Scientist: A lone tryptophan sits in a helix at the site on our target, a HicB-like antitoxin domain-containing protein from the Terrabacteria group.

The target is: MKLTYPIVLIPFRDGSGGYTVEIPDLPGCVTEGRDLAEALFMAQDAASGWVLTELKDGKPIPTTSNLTEIKPDNPDAMVRIVTLDMDAYATKYGRE

The starting antibody Fv is: VH: EVTLKESGPALVKPTQTLTLTCTFSGFSLRRPGMKVGWIRQPPGKALEWLANINNIDRKSYNPSLKNRLTISKDTSKNQVVLTMTNMDPVDTATYYCARVLDASFDVWGQGTMVTVSS VL: DIQMTQSPSSLSASVGDRVTITCLASEDISKNLAWYQQKPGKAPKLLIYAAAYLQSGVPSRFSGSGSGTDYTLTISSLQPEDFATYYCQQGGPRQSTFGGGTKVEIK

The predicted pose of the binder on its target:
Amino acid sequence: MKLTYPIVLIPFRDGSGGYTVEIPDLPGCVTEGRDLAEALFMAQDAASGWVLTELKDGKPIPTTSNLTEIKPDNPDAMVRIVTLDMDAYATKYGRE
Amino acid sequence: EVTLKESGPALVKPTQTLTLTCTFSGFSLRRPGMKVGWIRQPPGKALEWLANINNIDRKSYNPSLKNRLTISKDTSKNQVVLTMTNMDPVDTATYYCARVLDASFDVWGQGTMVTVSS
Amino acid sequence: DIQMTQSPSSLSASVGDRVTITCLASEDISKNLAWYQQKPGKAPKLLIYAAAYLQSGVPSRFSGSGSGTDYTLTISSLQPEDFATYYCQQGGPRQSTFGGGTKVEIK
């Protein structure tokens, strides 16, 4: 099962080059990275964990918002997409 | 069932280093998006966050205490360890470990009281 | 550093009252806010996460709202078991901050 979700990357105010990442379709799913590449990796990791928890609890998986519907309040924010491979994650972490 | 339990000394002398261990079960810190954190509460006072550690060994610390705190994990033992240097009587508090899920502390240990006195 | 200002610091209420507790963040926290209940001698218990989402097992009389810097916990009809201290917490990925607490006492 492959899922996609839009993510919002918000630059740190300290000018360090890092980002906070929010995932609008996954309430409470937030993470950060020291640069764009790390932020994208951490977004995939955090979203996968969020979805895996919902699957283990038998809860519905949120539907994906259209990318053009994501309108961040912060003018410096960027919107990107992450793809989750939930079969791979569920097999690996579902056994542990 | 997810559980966490704090262990360590009940009494520490001023200037000594405190080491606390959080032992947890029912989840693995190897899971994507998982963190464990430490929070303290002086008697009759508010909660104060100390530190978090996540699944890929990323650490964060309370800025006012960062020079005194070290957090580490042993994923194979389901343990997280907090070290706090140069203890002072004002550091007397109940110390909690808790799981972080969805940016919140969703399951807490029962806490361990640490008294700092001569 | 993000500061959380929680008000009031205490309040008195009767069973059946509607109770409202406010938490103000020093900057926009993008709904990364949780609410906790703590009874004397016990660890805190999570009530609300992501500003408005009810934690599993928490009664529906608890609700959260807000965005940006302003957040509110509401107890629609106070029950005897709701007399406790309540804390807000911003759960940013780089640091976390608790409010000062609100003690809810029986009138």

Colleague: Every structure and binding change here comes from a computer prediction, with nothing measured. H: and L: mark the antibody's heavy and light chains, and target residues have no prefix. Numbering runs sequentially along each chain, rather than following an antibody scheme.

Scientist: The first trial is L:A50Y+L:Y53W in CDR-L2, where both original residues rest against P27 in a target loop. Does this variant show enhanced affinity over the start?

Colleague: No, predicted affinity is diminished, so the start remains the current lead. Neither new residue can be placed reliably. Two larger rings may crowd the proline, but no contacts confirm that.

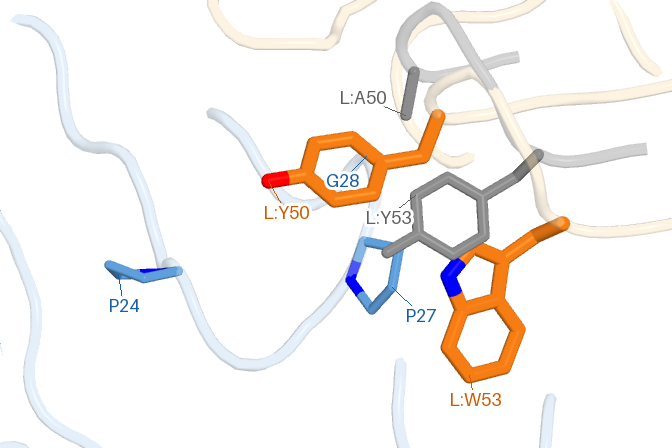
L:A50Y+L:Y53W near P24, P27 and G28, with old side chains gray, new ones orange and target residues blue. These views use one predicted model apiece and draw its polar contacts as dashes; the text counts only contacts that most of the models share.

Scientist: H:G33 in CDR-H1 hydrogen-bonds to D45 through its backbone, and L:N32 in CDR-L1 touches V30. How's binding affected by H:G33S+L:N32R?

Colleague: It isn't, really, in the prediction, and neither mutation is kept. Serine adds a hydrogen bond to D45 and contact with A46, while arginine bonds to T20. The pose shifts, trading other CDR-H1 contacts, so gains and losses may cancel.

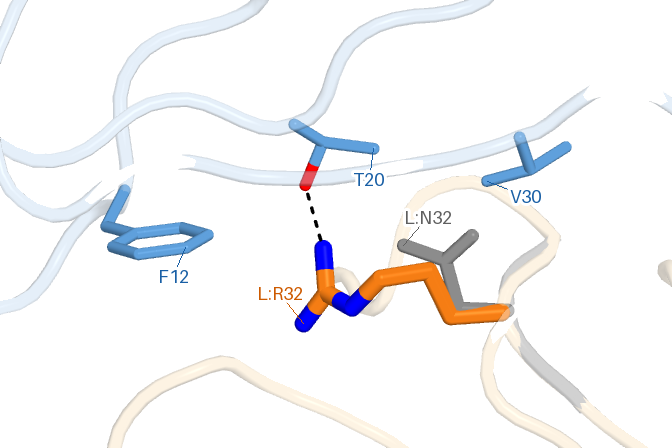
L:N32R near F12, T20 and V30, with the old binder overlaid on the new pose.

Scientist: H:D102 in CDR-H3 lies against G28 and hydrogen-bonds to that tryptophan, W50. Would H:D102K make a stronger or weaker candidate?

Colleague: Far stronger, by prediction, and it becomes the current lead. Lysine lies along G28 and W50 and forms a salt bridge with E54. Offering that glutamate a positive charge instead of a negative one probably outweighs having K59 nearby.

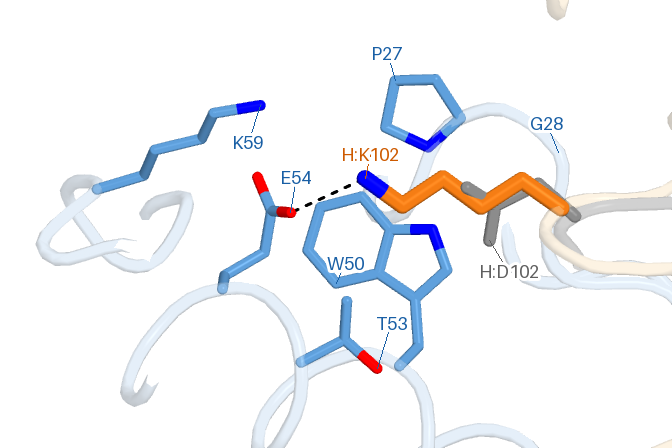
H:D102K among G28, W50, E54 and K59.

Scientist: L:Y53 leans on P27. Does L:Y53L reduce binding?

Colleague: No, modelled binding holds, and the current lead stays. Leucine also covers P27, suggesting this nonpolar contact needs no aromatic ring.

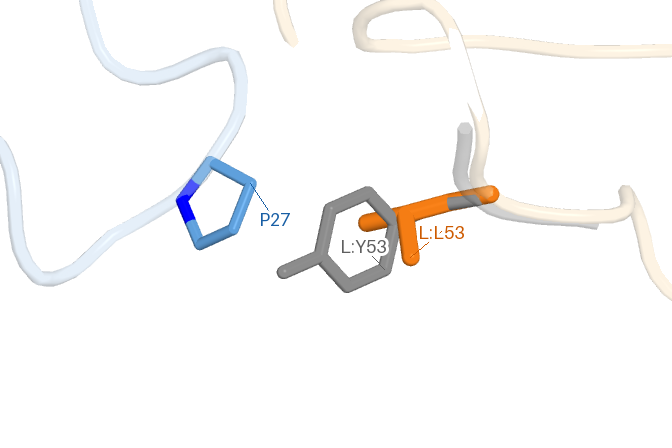
L:Y53L beside P27.

Scientist: H:N55 in CDR-H2 hydrogen-bonds to D45 on a target helix. Does H:N55L outperform the current lead?

Colleague: No, it is predicted to underperform and is dropped. Leucine finds no stable contact, and H:R31 moves from L52 and T53 toward Y89 and E96. A bulky, greasy group probably suits the aspartate poorly when nothing replaces the lost bond.

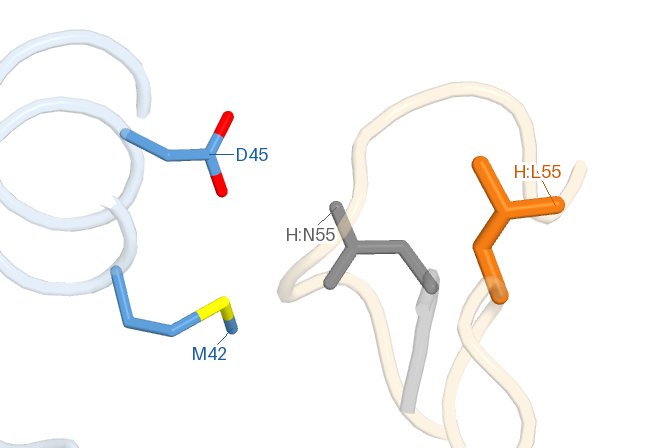
H:N55L near M42 and D45.

Scientist: Consider H:K102Y+L:S56H. The lysine contacts G28, W50 and E54, while the CDR-L2 serine grazes K59. Does the pair raise, lower or preserve binding?

Colleague: It lowers predicted binding sharply, so neither is kept. Tyrosine touches W50 and hydrogen-bonds to E54, but the salt bridge and G28 contact disappear, and histidine has no lasting partner. Those losses may matter in this background, though the two mutations aren't separated.

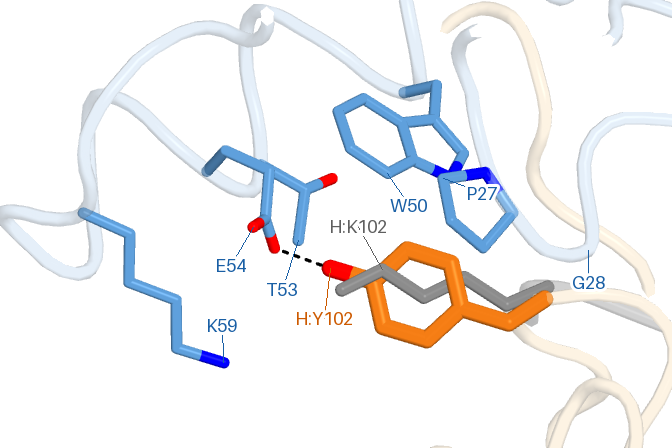
H:K102Y among G28, W50, E54 and K59.

Scientist: H:K102T alone replaces the same lysine, with its bridge to E54. Does it show enhanced affinity?

Colleague: No, computed affinity is greatly diminished, and lysine stays. Threonine retains only the G28 contact, probably being too short to reach W50 and E54.

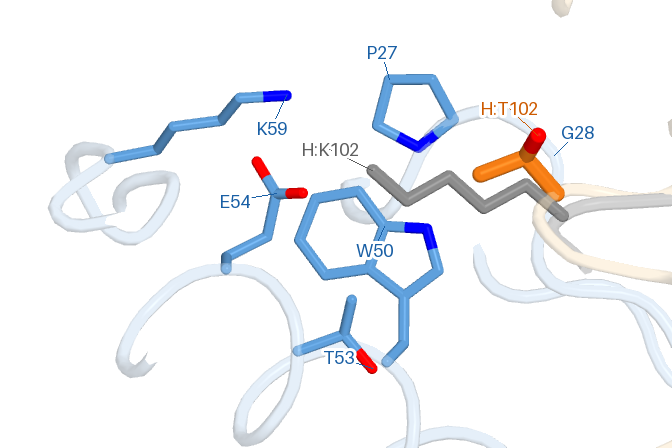
H:K102T among G28, W50, E54 and K59.

Scientist: H:S60 in CDR-H2 has no regular partner, and L:N32 now only brushes E22, G28 and V30. How's binding affected by H:S60H+L:N32F?

Colleague: Positively, the prediction says, and both join the current lead. Histidine meets E32, while phenylalanine spreads over E22, G28, C29 and V30. Fuller coverage of the target's strands and adjoining loop may explain the gain, but neither mutation can take sole credit.

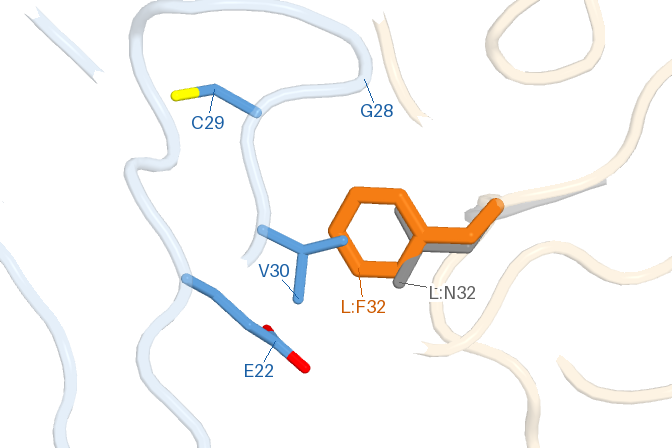
L:N32F beside E22, G28, C29 and V30.

Scientist: H:A103 in CDR-H3 shares a backbone-to-backbone hydrogen bond with G28. Would H:A103F be a stronger or weaker candidate?

Colleague: Much weaker, as modelled, so alanine stays. The ring touches G28, C29 and V30, but the backbone bond goes, H:K102 loses G28, and L:F32 loses C29. Extra bulk seems to disturb neighbors that already fit closely.

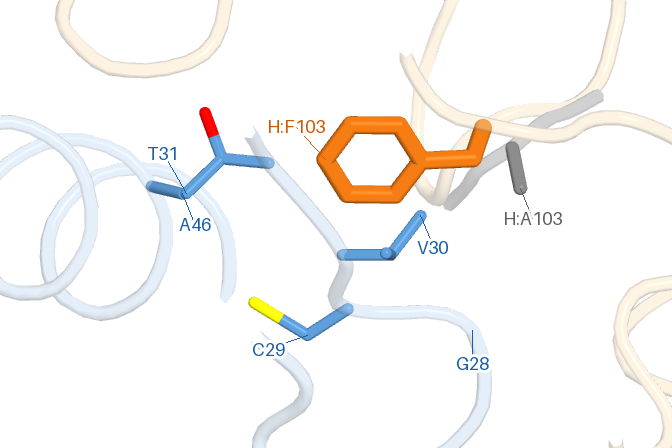
H:A103F near G28, C29 and V30.

Scientist: H:R31 in CDR-H1 hydrogen-bonds to T53 and the backbone of G49. Does H:R31K reduce binding?

Colleague: No, binding is expected to hold, and the current lead is unchanged. Lysine, close to the like-charged K56, touches Y93 and bonds to the backbone of E96. H:P32 picks up L52 and H:L101 picks up T53, which may compensate for the lost bonds.

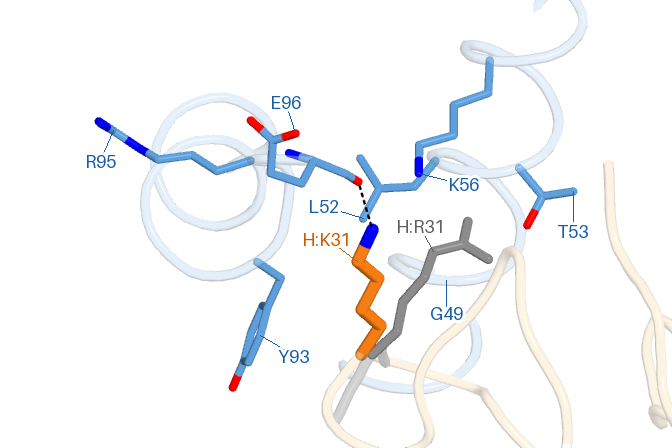
H:R31K among G49, T53, K56, Y93 and E96.

Scientist: In CDR-L3, L:G91 skims V30, while L:P93 nestles against T20, V30, T31 and E32. Does L:G91D+L:P93K outperform the current lead?

Colleague: No, it underperforms in the prediction and is set aside. Aspartate still hardly reaches V30, and lysine exchanges the proline's contacts for a salt bridge with E22. Even with L:E27 now pairing with R13, charge attraction may not repay the lost fit against the strands. The aspartate could also contribute to the decline.

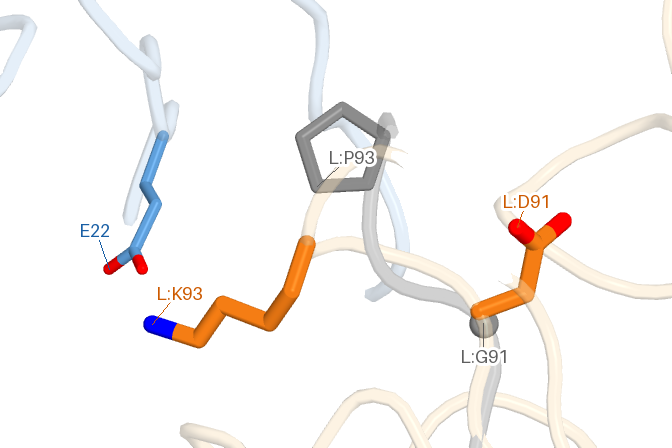
L:G91D+L:P93K near E22, with the old binder overlaid on the new pose.

Scientist: L:Y53 still sits on P27, and L:S56 has no consistent contact. Does L:Y53Q+L:S56Y raise, lower or preserve binding?

Colleague: It preserves predicted binding, and neither is carried forward. Glutamine maintains the P27 contact and the new tyrosine finds no stable partner, so both positions look fairly tolerant.

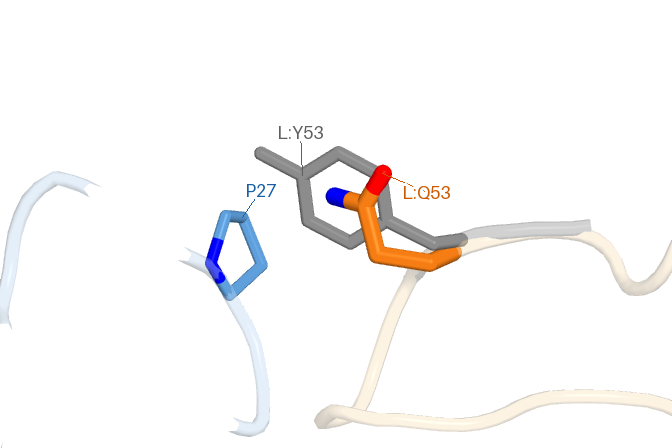
L:Y53Q beside P27.

Scientist: Both H:N55 and the backbone of H:G33 hydrogen-bond to D45. Does H:G33S+H:N55G show enhanced affinity?

Colleague: Yes, predicted affinity is enhanced, making this the current lead. Serine keeps the backbone bond, adds its own to D45, and fits against D45 and A46. Glycine makes no lasting contact. Nearby, H:R30 pairs with E96, H:R31 bonds to Y89, and H:P32 trades Y89 and Y93 for F41. Serine may take over the asparagine's job while glycine lets the loops settle. The same serine brings no net gain alongside L:N32R, so the credit stays with the pair.

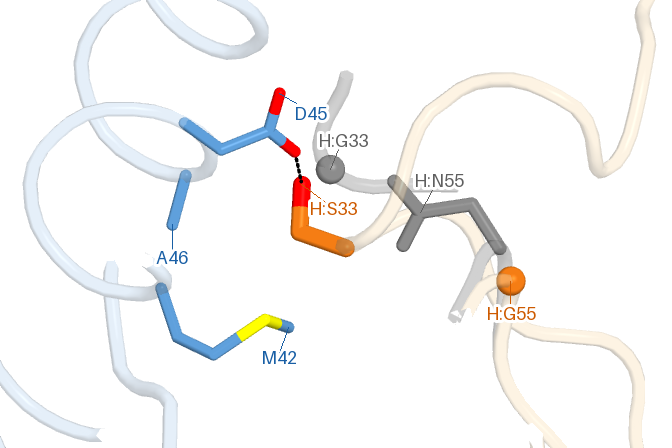
H:G33S+H:N55G near M42, D45 and A46.

Scientist: L:E27 in CDR-L1 forms a salt bridge with R13 in a target loop. How's binding affected by L:E27Y?

Colleague: Hardly at all, as computed, and glutamate stays. Tyrosine makes no dependable contact, so the bridge probably contributes little, as is common for charge pairs exposed to water.

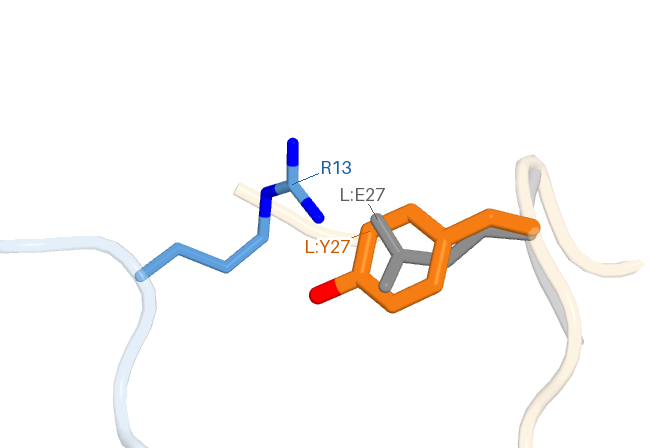
L:E27Y near R13.

Scientist: L:E27W+L:F32H changes that R13 partner and the ring covering E22, G28 and V30. Is it a stronger or weaker candidate?

Colleague: Neither; the prediction looks equivalent, and the current lead stands. Tryptophan rests against R13, and histidine keeps E22 and V30. A smaller, more polar ring may be enough at L:32.

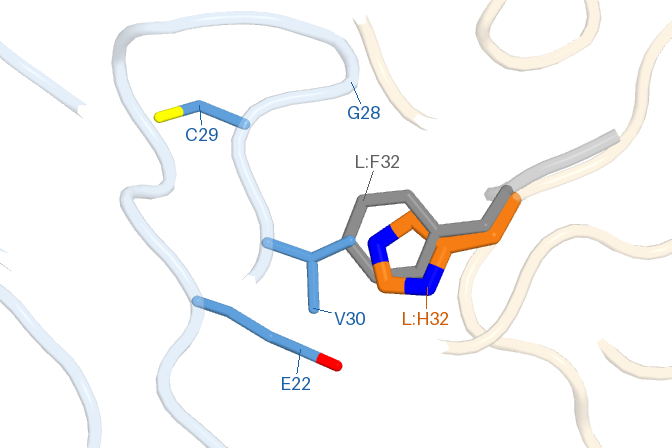
L:F32H beside E22, G28, C29 and V30.

Scientist: H:R30 in CDR-H1 forms a salt bridge with E96, and H:K102 still engages G28, W50 and E54. Does H:R30S+H:K102Y reduce binding?

Colleague: No, predicted binding holds, though the pair isn't adopted. Serine hydrogen-bonds to E96. Tyrosine bonds to E54 and lies against G28, W50, T53 and E54, a broader fit than in its earlier trial. That may make up for the missing charge, although the contacts don't explain why it settles differently here.

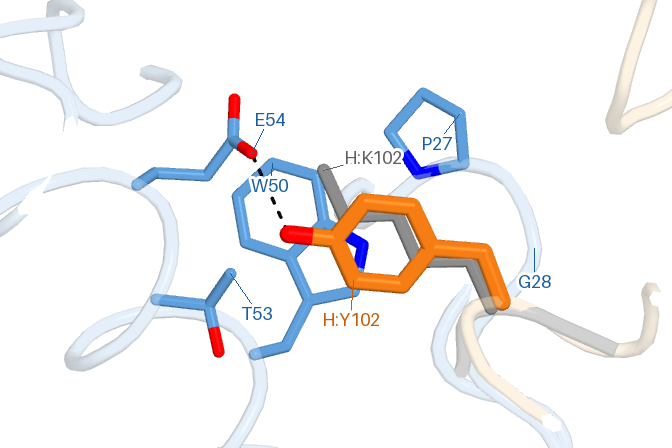
H:K102Y among G28, W50, T53 and E54.

Scientist: Which design ranks highest overall?

Colleague: The one carrying H:G33S+H:N55G+H:S60H+H:D102K+L:N32F. It is predicted to bind far better than the start, with a confidently modelled interface.

Its sequence is: VH: EVTLKESGPALVKPTQTLTLTCTFSGFSLRRPSMKVGWIRQPPGKALEWLANINGIDRKHYNPSLKNRLTISKDTSKNQVVLTMTNMDPVDTATYYCARVLKASFDVWGQGTMVTVSS VL: DIQMTQSPSSLSASVGDRVTITCLASEDISKFLAWYQQKPGKAPKLLIYAAAYLQSGVPSRFSGSGSGTDYTLTISSLQPEDFATYYCQQGGPRQSTFGGGTKVEIK

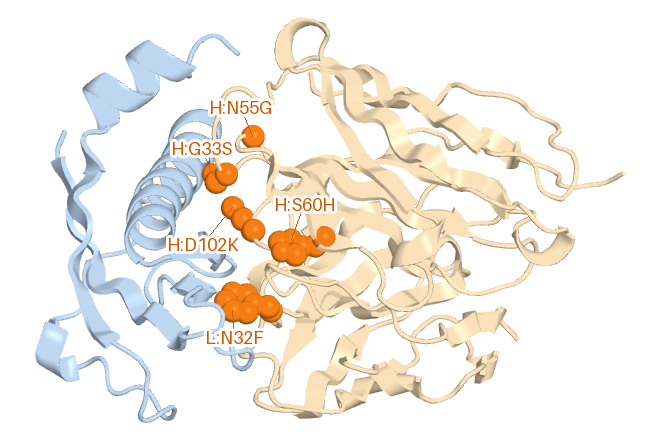
The whole final complex, with the target pale blue, the binder pale orange and side chains that differ from the start as orange spheres.

Scientist: What does this target want from a binder?

Colleague: The predictions most clearly favor a long side chain at H:102 that covers G28 and W50 and reaches E54. Lysine does this with a complementary charge, whereas tyrosine matches it in only one combination, and short aspartate and threonine fare poorly. Next door, they favor a small H:A103 that preserves the backbone bond to G28.

At D45, they favor serine at H:33 together with glycine at H:55. Across the strands around V30, they favor keeping L:P93 and placing a ring at L:32, a gain seen together with histidine at H:60. There is more latitude at L:27, L:53 and H:31.

They argue against bulk at H:103, leucine at H:55, enlarging both residues beside P27 at once, and charging L:91 and L:93 together. A new salt bridge or larger ring seems most useful when it leaves the surrounding fit largely intact.